A lone tryptophan, on a strand near the start of the chain, marks the site we are looking at. To one side lie two helices with a hydrophobic patch between them, and to the other, more strands edged with acidic residues. The target is Doc, the death on curing toxin, from Cyanophyceae. Every structure and outcome here is a prediction, with no measurement behind it.

Here is the target, which may be one domain of the protein: MSQVSWLESALSDIQRHIETLQKSAPDAVDEFAEVIIHAGNSLETFPKRYPVVRQNSVIRKMPVPFGKYGYCLYYVVSDDDVLILQVMHGRESSPY

And here is our starting minibinder, 63 residues with four helices: MSEFEKRIEEMKEVFKKNGVSSKTIELFVKSIRNNPGGLTEEEAKEYLKKPKIKELIKNAQNQ

A model of the two together, with the target as the first chain:
């Protein structure tokens, strides 16, 4: 079972998305937070099941269904550690 | 209060202010603390500086 940690940049992304959703879809905010947290925690098992973003990349991308465009978790796996780097909306440009 | 604990309290306040339920906030806090010692930004930056991790990220960016 892998140890999942959230980098500060990922926490800031979550905050940004929550603040955006509160303005545009306030009724979805609680579910979004729950879905994102569960998605990240699911990487405790079989964390390499999602593909790397490019050949020879260590950065993996997990799609998270939510709303029309969804979100993505960008993360790395090293030994028994999972480090979540970013949480991006499906309409945002990939940071990798 | 440590920087890690201050960050947790800050995120809880952001969640509360934006209508996240107490139950979801508890889930978030537990997830952050499921790894004893949980990573702060400084700890994560130090982890990413490890030669093994830096090499892997560098290779990904160079393709």
């Amino acid at each position: 079972m892998s140890q999942v940690s959230w980098l500060e940049s990922a926490l800031s992304d979550i905050q940004r998305h929550i603040e955006t959703l509160q303005k545009s879809a306030p009724d979805a905010v609680d579910e979004f937070a729950e879905v994102i947290i569960h998605a990240g925690n699911s990487l405790e098992t079989f964390p390499k099941r999602y593909p790397v973003v490019r050949q020879n990349s260590v950065i993996r991308k997990m799609p998270v269904p939510f709303g029309k465009y969804g979100y993505c978790l960008y993360y790395v796996v090293s030994d028994d550690d999972v480090l979540i780097l970013q949480v991006m909306h499906g309409r945002e440009s990939s940071p990798y | 209060m440590s920087e890690f604990e201050k960050r947790i309290e800050e995120m809880k306040e952001v969640f509360k202010k934006n209508g996240v339920s107490s139950k979801t906030i508890e889930l978030f806090v537990k997830s952050i603390r499921n790894n004893p010692g949980g990573l702060t930004e400084e700890e994560a930056k130090e982890y990413l500086k490890k030669p093994k991790i830096k090499e892997l990220i560098k290779n990904a960016q160079n393709q």

Each variant is made from the best design so far, the incumbent, and compared with it. Replacements are always in the binder.

We begin in helix 1 with N18→L, and predicted binding is reduced. The asparagine rests against the target's I18 and Q22. Leucine keeps both and adds E19, but the binder shifts position, so an extra contact need not mean a better fit.

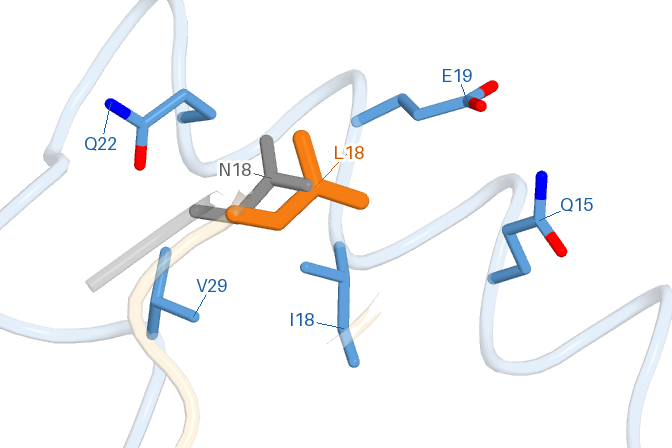
N18→L, with the old side chain gray, the new one orange, and target residues Q15, I18, E19, Q22 and V29 blue. In every panel, a dashed line is a polar contact in that particular model; the discussion ignores those that don't recur across predictions.

Next come R7→I in helix 1 and S21→N in the following loop, a pair predicted to destabilize the complex severely. The arginine makes a salt bridge to the target's E8, and the serine hydrogen bonds to its D30. The variant cannot be placed reliably, so we can only suspect that one or both polar anchors are missed.

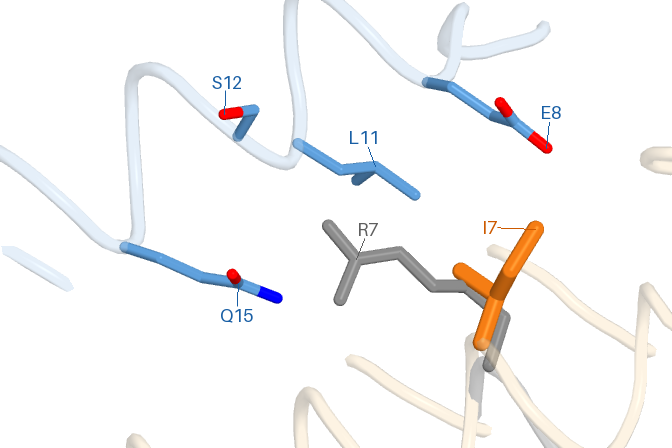
R7→I beside target residues E8, L11, S12 and Q15.

With N34→K in helix 2 and L48→F in helix 3, the design comes out ahead in the prediction. Where the asparagine has no lasting partner, lysine forms a salt bridge with the target's E44. Phenylalanine gives up leucine's contact with target L7 and finds no steady substitute. The charge pair is the easier explanation, though neither replacement is tested alone. Both go forward.

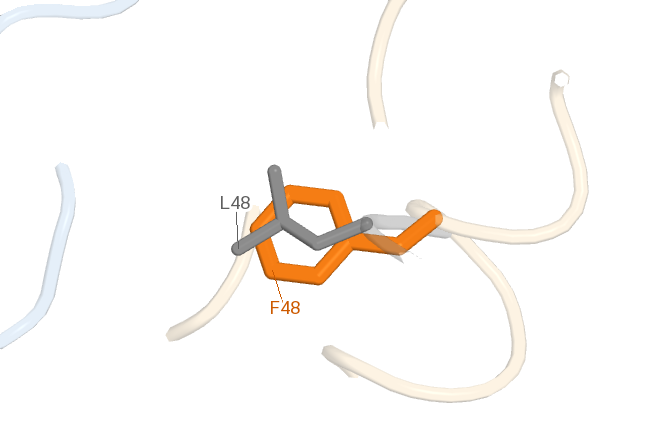
L48→F, with the old binder laid onto the new pose and no target residue near enough to draw.

Now take M11→F in helix 1 and V20→T in the loop after it. This variant is far less likely to bind, by the model. In the incumbent, the methionine only grazes target Q15, while the valine sits against target I18 and A33. Threonine would bring a hydroxyl to that greasy spot, and phenylalanine adds bulk, but without a dependable pose we cannot assign the blame.

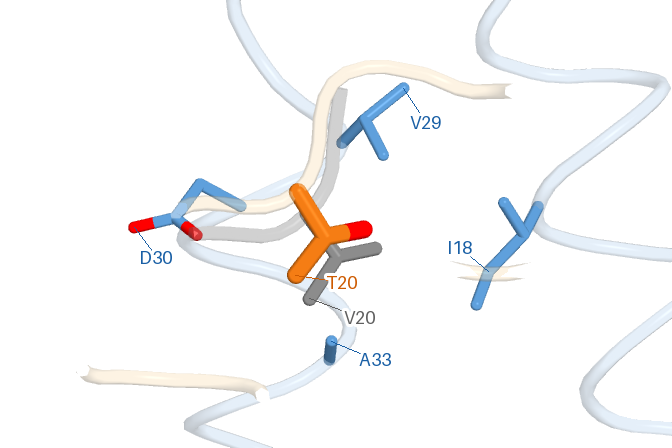
V20→T among target residues I18, V29, D30 and A33.

Over in helix 4, A60→L leaves predicted binding essentially unchanged. Alanine just reaches the target's I59, L85 and Y96, and leucine settles against all three. The contacts don't explain why that earns nothing, and the incumbent stays.

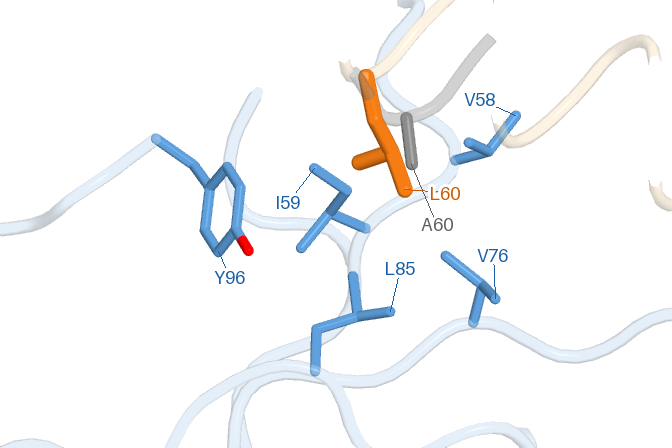
A60→L with target residues V58, I59, V76, L85 and Y96.

Pairing L39→V, in the middle loop, with I53→H, in helix 4, also comes out about level in the prediction. Valine preserves the contact with target L11. Histidine exchanges isoleucine's packing against target D81 for a hydrogen bond to S78, perhaps an even trade. Neither is kept.

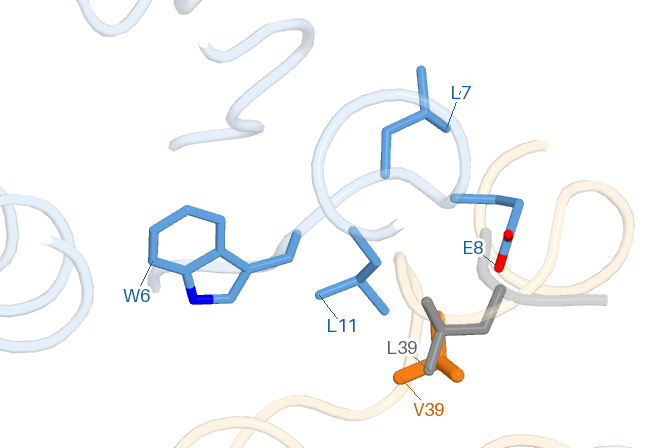
L39→V near target residues W6, L7, E8 and L11.

At the binder's tail, A60→Q and Q63→L make little difference to predicted binding. The new glutamine hydrogen bonds to target R54 and leans on I59, while position 63 only skims the surface either way. Helix 4 also loses contacts with the target's V76 and L83, which may cancel any gain. We keep the incumbent.

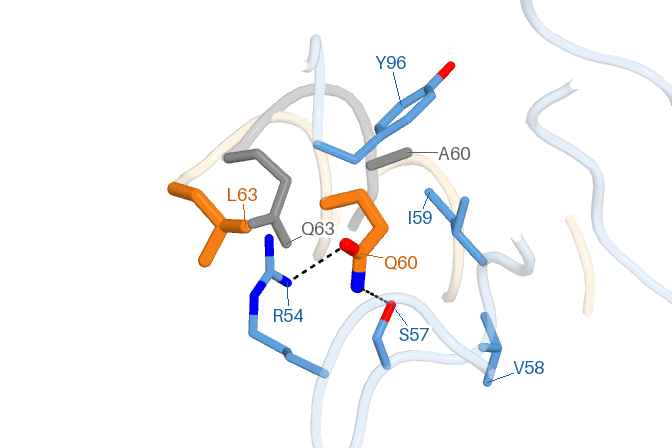
A60→Q and Q63→L, with the old binder laid onto the new pose, near target residues R54, S57, I59 and Y96.

Consider V20→M in the first loop with N59→E in helix 4. The variant is predicted to bind more tightly. Methionine holds valine's contacts with target I18 and A33 and extends to V29, as a long, flexible, nonpolar chain can. The glutamate merely brushes target V58, where asparagine has no steady contact. That points toward methionine without proving it, and both enter the incumbent.

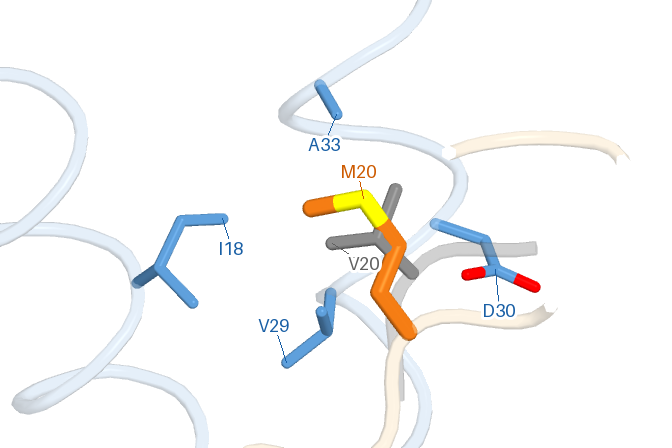
V20→M among target residues I18, V29, D30 and A33.

Back in helix 1, we combine M11→F with F15→L, and predicted binding is sharply reduced. The original ring at 15 spans the target's I14, Q15 and I18, whereas leucine reaches only I18. The new ring at 11 adds target I14 to methionine's partners, L11 and Q15, but moving the aromatic group by one turn apparently does not preserve the fit.

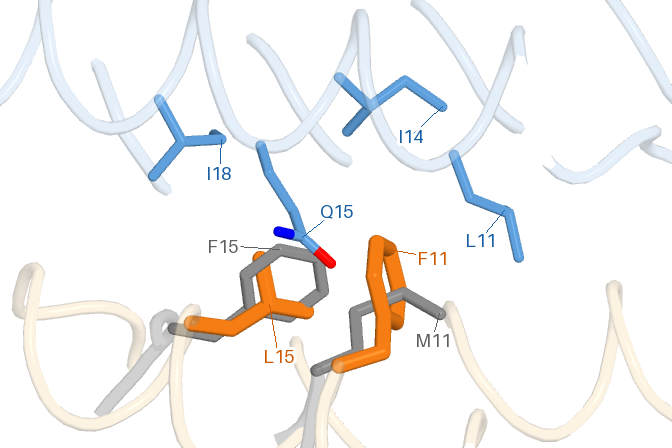
M11→F and F15→L facing target residues L11, I14, Q15 and I18.

Two loop replacements, M20→Y and G37→V, fall far behind in the prediction. No trustworthy pose emerges. Tyrosine may be too bulky for methionine's place among target I18, V29 and A33, or valine may restrict a backbone that glycine lets bend beside the target's tryptophan, W6.

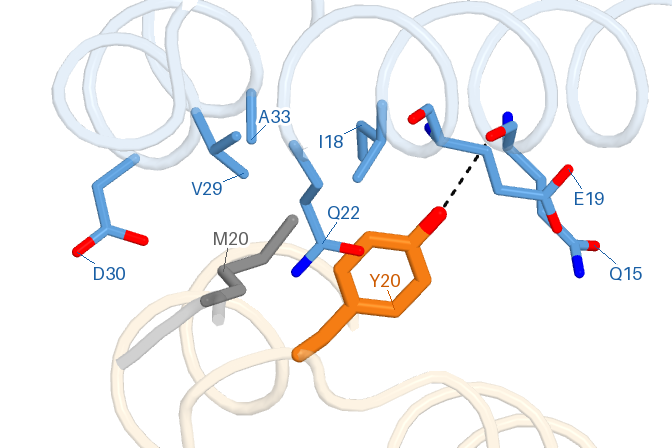
M20→Y with target residues including I18, Q22, V29 and A33.

What about F28→L in helix 2 and F48→V in helix 3? Together they are predicted to destabilize the complex. Leucine still meets target A33 and I37 but falls short of I14. The ring at 48, which in this incumbent lies against target D81 and L83, gives way to a valine with no stable partner. Lost reach at either position could be responsible.

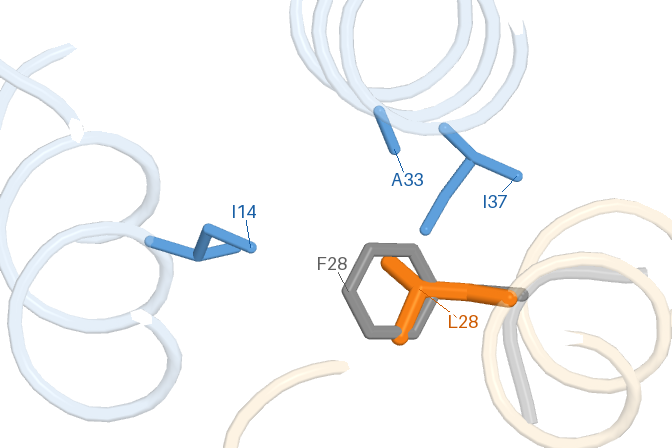
F28→L facing target residues I14, A33 and I37.

Returning to the end of helix 1 with N18→T, we find predicted binding about unchanged. Threonine retains target I18 and Q22 and drops E19. Set beside the leucine result, this suggests that a small polar residue suits the position. Asparagine stays.

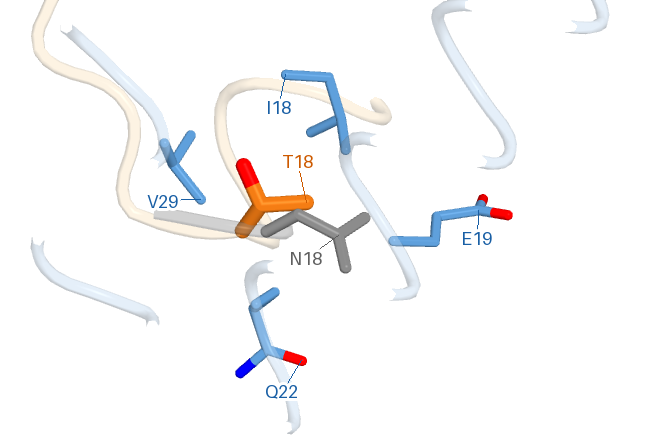
N18→T beside target residues I18, E19, Q22 and V29.

With G19→A in the first loop and F28→M in helix 2, the design is much less likely to bind, by the model. The glycine lies at the fringe of target V29 and D30, and the phenylalanine covers target I14, A33 and I37. The variant's placement is uncertain, so a strained turn and the missing ring both remain guesses.

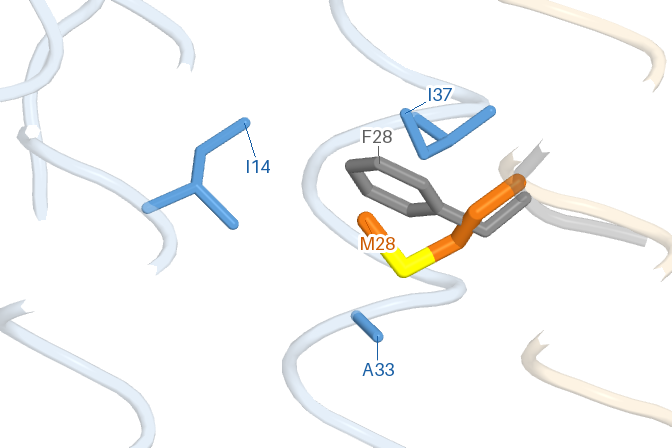
F28→M with target residues I14, A33 and I37.

In the middle loop we try N35→Q, which is predicted to bind more weakly. Asparagine nestles against the target's Q3 and V4 and hydrogen bonds to the V4 backbone. Glutamine sustains none of this. It offers the same amide one carbon further out, so length seems to matter here.

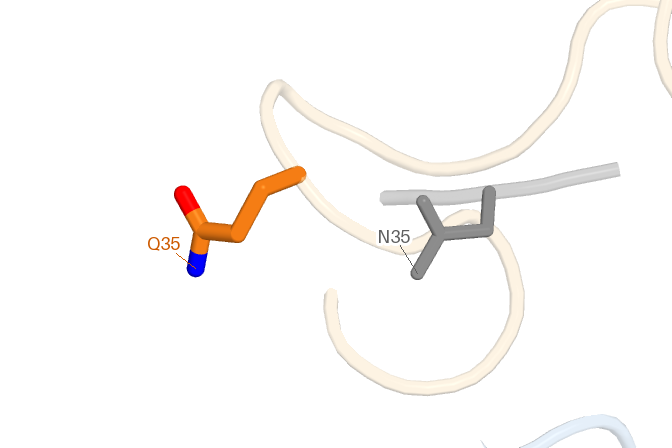
N35→Q, with the old binder laid onto the new pose and no target residue near enough to draw.

Then comes L56→A in helix 4, and predicted binding is greatly improved. Leucine lies against target V58 and S78, while alanine meets I59 and V76 instead. Nearby, the binder's K50 gains contact with target S78 and a salt bridge to D79. The smaller side chain plausibly lets the helix seat better on the target's strands, even though binder K52 now approaches the like charge of target K48. This replacement stands alone, so it earns the credit, and we carry it forward.

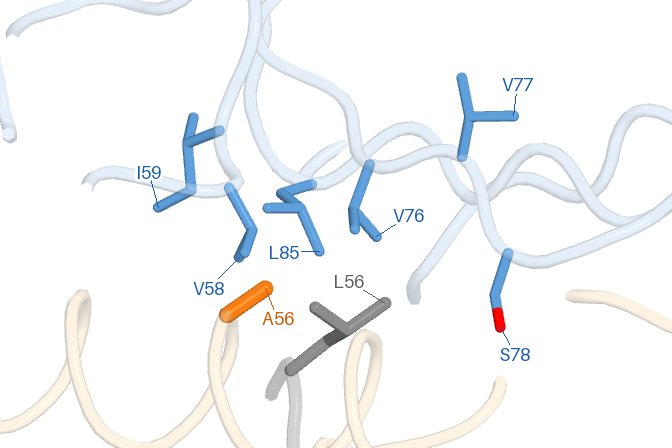
L56→A with target residues including V58, I59, V76 and S78.

Putting M11→F in helix 1 together with E55→K in helix 4 is predicted to destabilize the complex strongly. Phenylalanine touches target L11 and Q15, just as methionine does, but neighboring binder residues lose their hold on the target's I14, A33 and I37. Lysine also abandons glutamate's contact with target V58. The ring may be disturbing the packing around it, though the charge reversal could contribute.

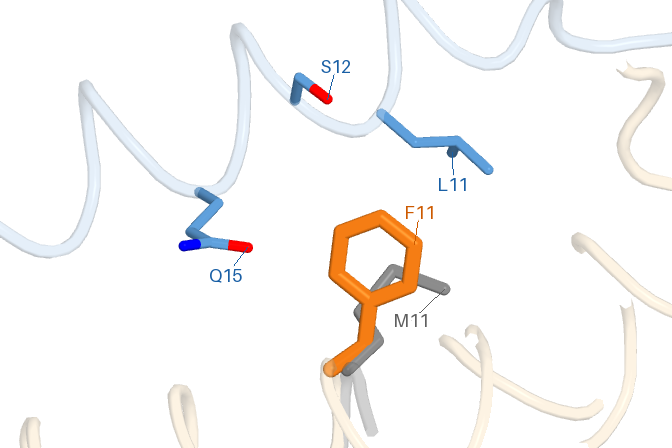
M11→F beside target residues L11, S12 and Q15.

For A44→L in helix 3 and K50→I in the next loop, predicted binding is much reduced. Leucine firms up a marginal contact with target L7. Isoleucine, however, scarcely reaches target S78 and cannot replace lysine's salt bridges to D79 and D81. Leaving that acidic pair without its positive partner is a likely cost.

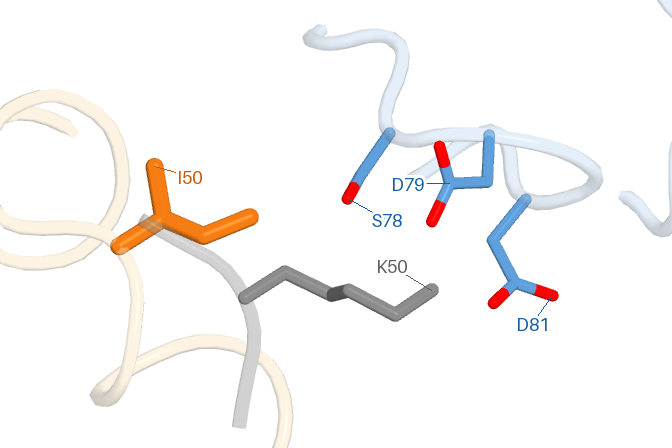
K50→I near target residues S78, D79 and D81.

A variant with I32→T in helix 2 and N35→Y just beyond it is predicted to bind far more weakly. Isoleucine bridges the target's W6 and I37, while threonine holds only W6. Tyrosine loses asparagine's contacts with target Q3 and V4, including the hydrogen bond, as glutamine does. Both losses may count.

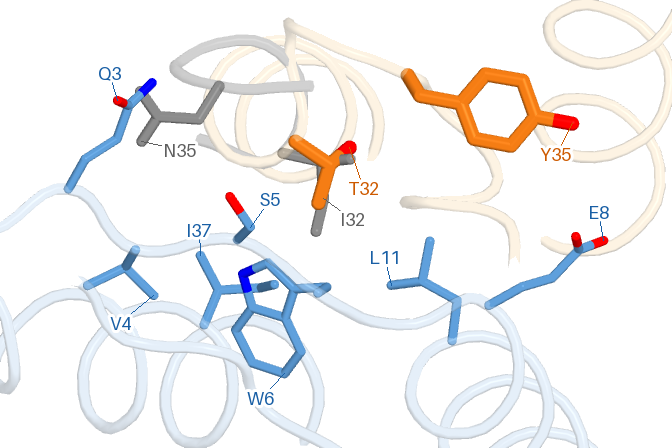
I32→T and N35→Y with target residues including Q3, V4, W6 and I37.

Take V14→S in helix 1 with I53→H in helix 4, and the design comes out far behind in the prediction. Serine swaps valine's packing against target Q15 for a hydrogen bond, and histidine adds one to target S78, while binder K50 slips off that residue. This histidine is tolerated in our earlier pairing, so suspicion leans toward the serine, but the incumbent has changed since then.

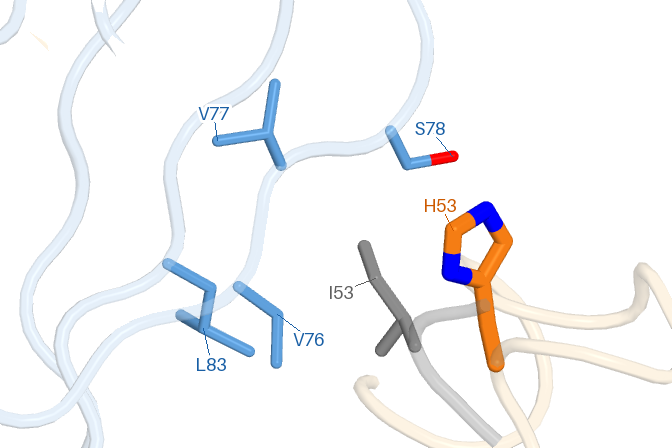
I53→H near target residues V76, V77, S78 and L83.

The best design, then, carries V20→M, N34→K, L48→F, L56→A and N59→E. Its interface is modelled with confidence, and it is predicted to bind far more tightly than the start.

Here is its sequence: MSEFEKRIEEMKEVFKKNGMSSKTIELFVKSIRKNPGGLTEEEAKEYFKKPKIKEAIKEAQNQ

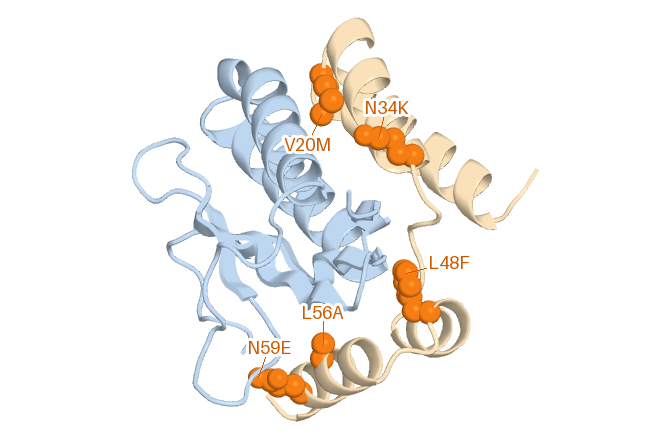
The whole final complex, with the target pale blue, the binder pale orange, and side chains that differ from the start as orange spheres.

So what does this target want? Across its helical patch, from L11, I14 and I18 to V29, A33 and I37, the predictions favor a nonpolar binder face: methionines at 11 and 20, valine at 14, phenylalanines at 15 and 28, and an isoleucine at 32 that reaches the tryptophan. Around it they favor matched polar partners, with binder R7 at target E8, S21 at target D30, K34 at target E44, and the short amide of N35 at the target's V4 backbone. On the strands, they favor a small alanine at binder position 56, with lysine at 50 facing target D79 and D81.

The predictions argue against leucine at binder position 18 and longer side chains at 35 or 56. Less certainly, since these replacements come in pairs, they discourage a ring at 11, removing the rings at 15 and 28, and trading a salt bridge for a hydrophobic residue. Extra contacts at 60 bring no clear predicted gain, so look first at how well each side chain fits its place.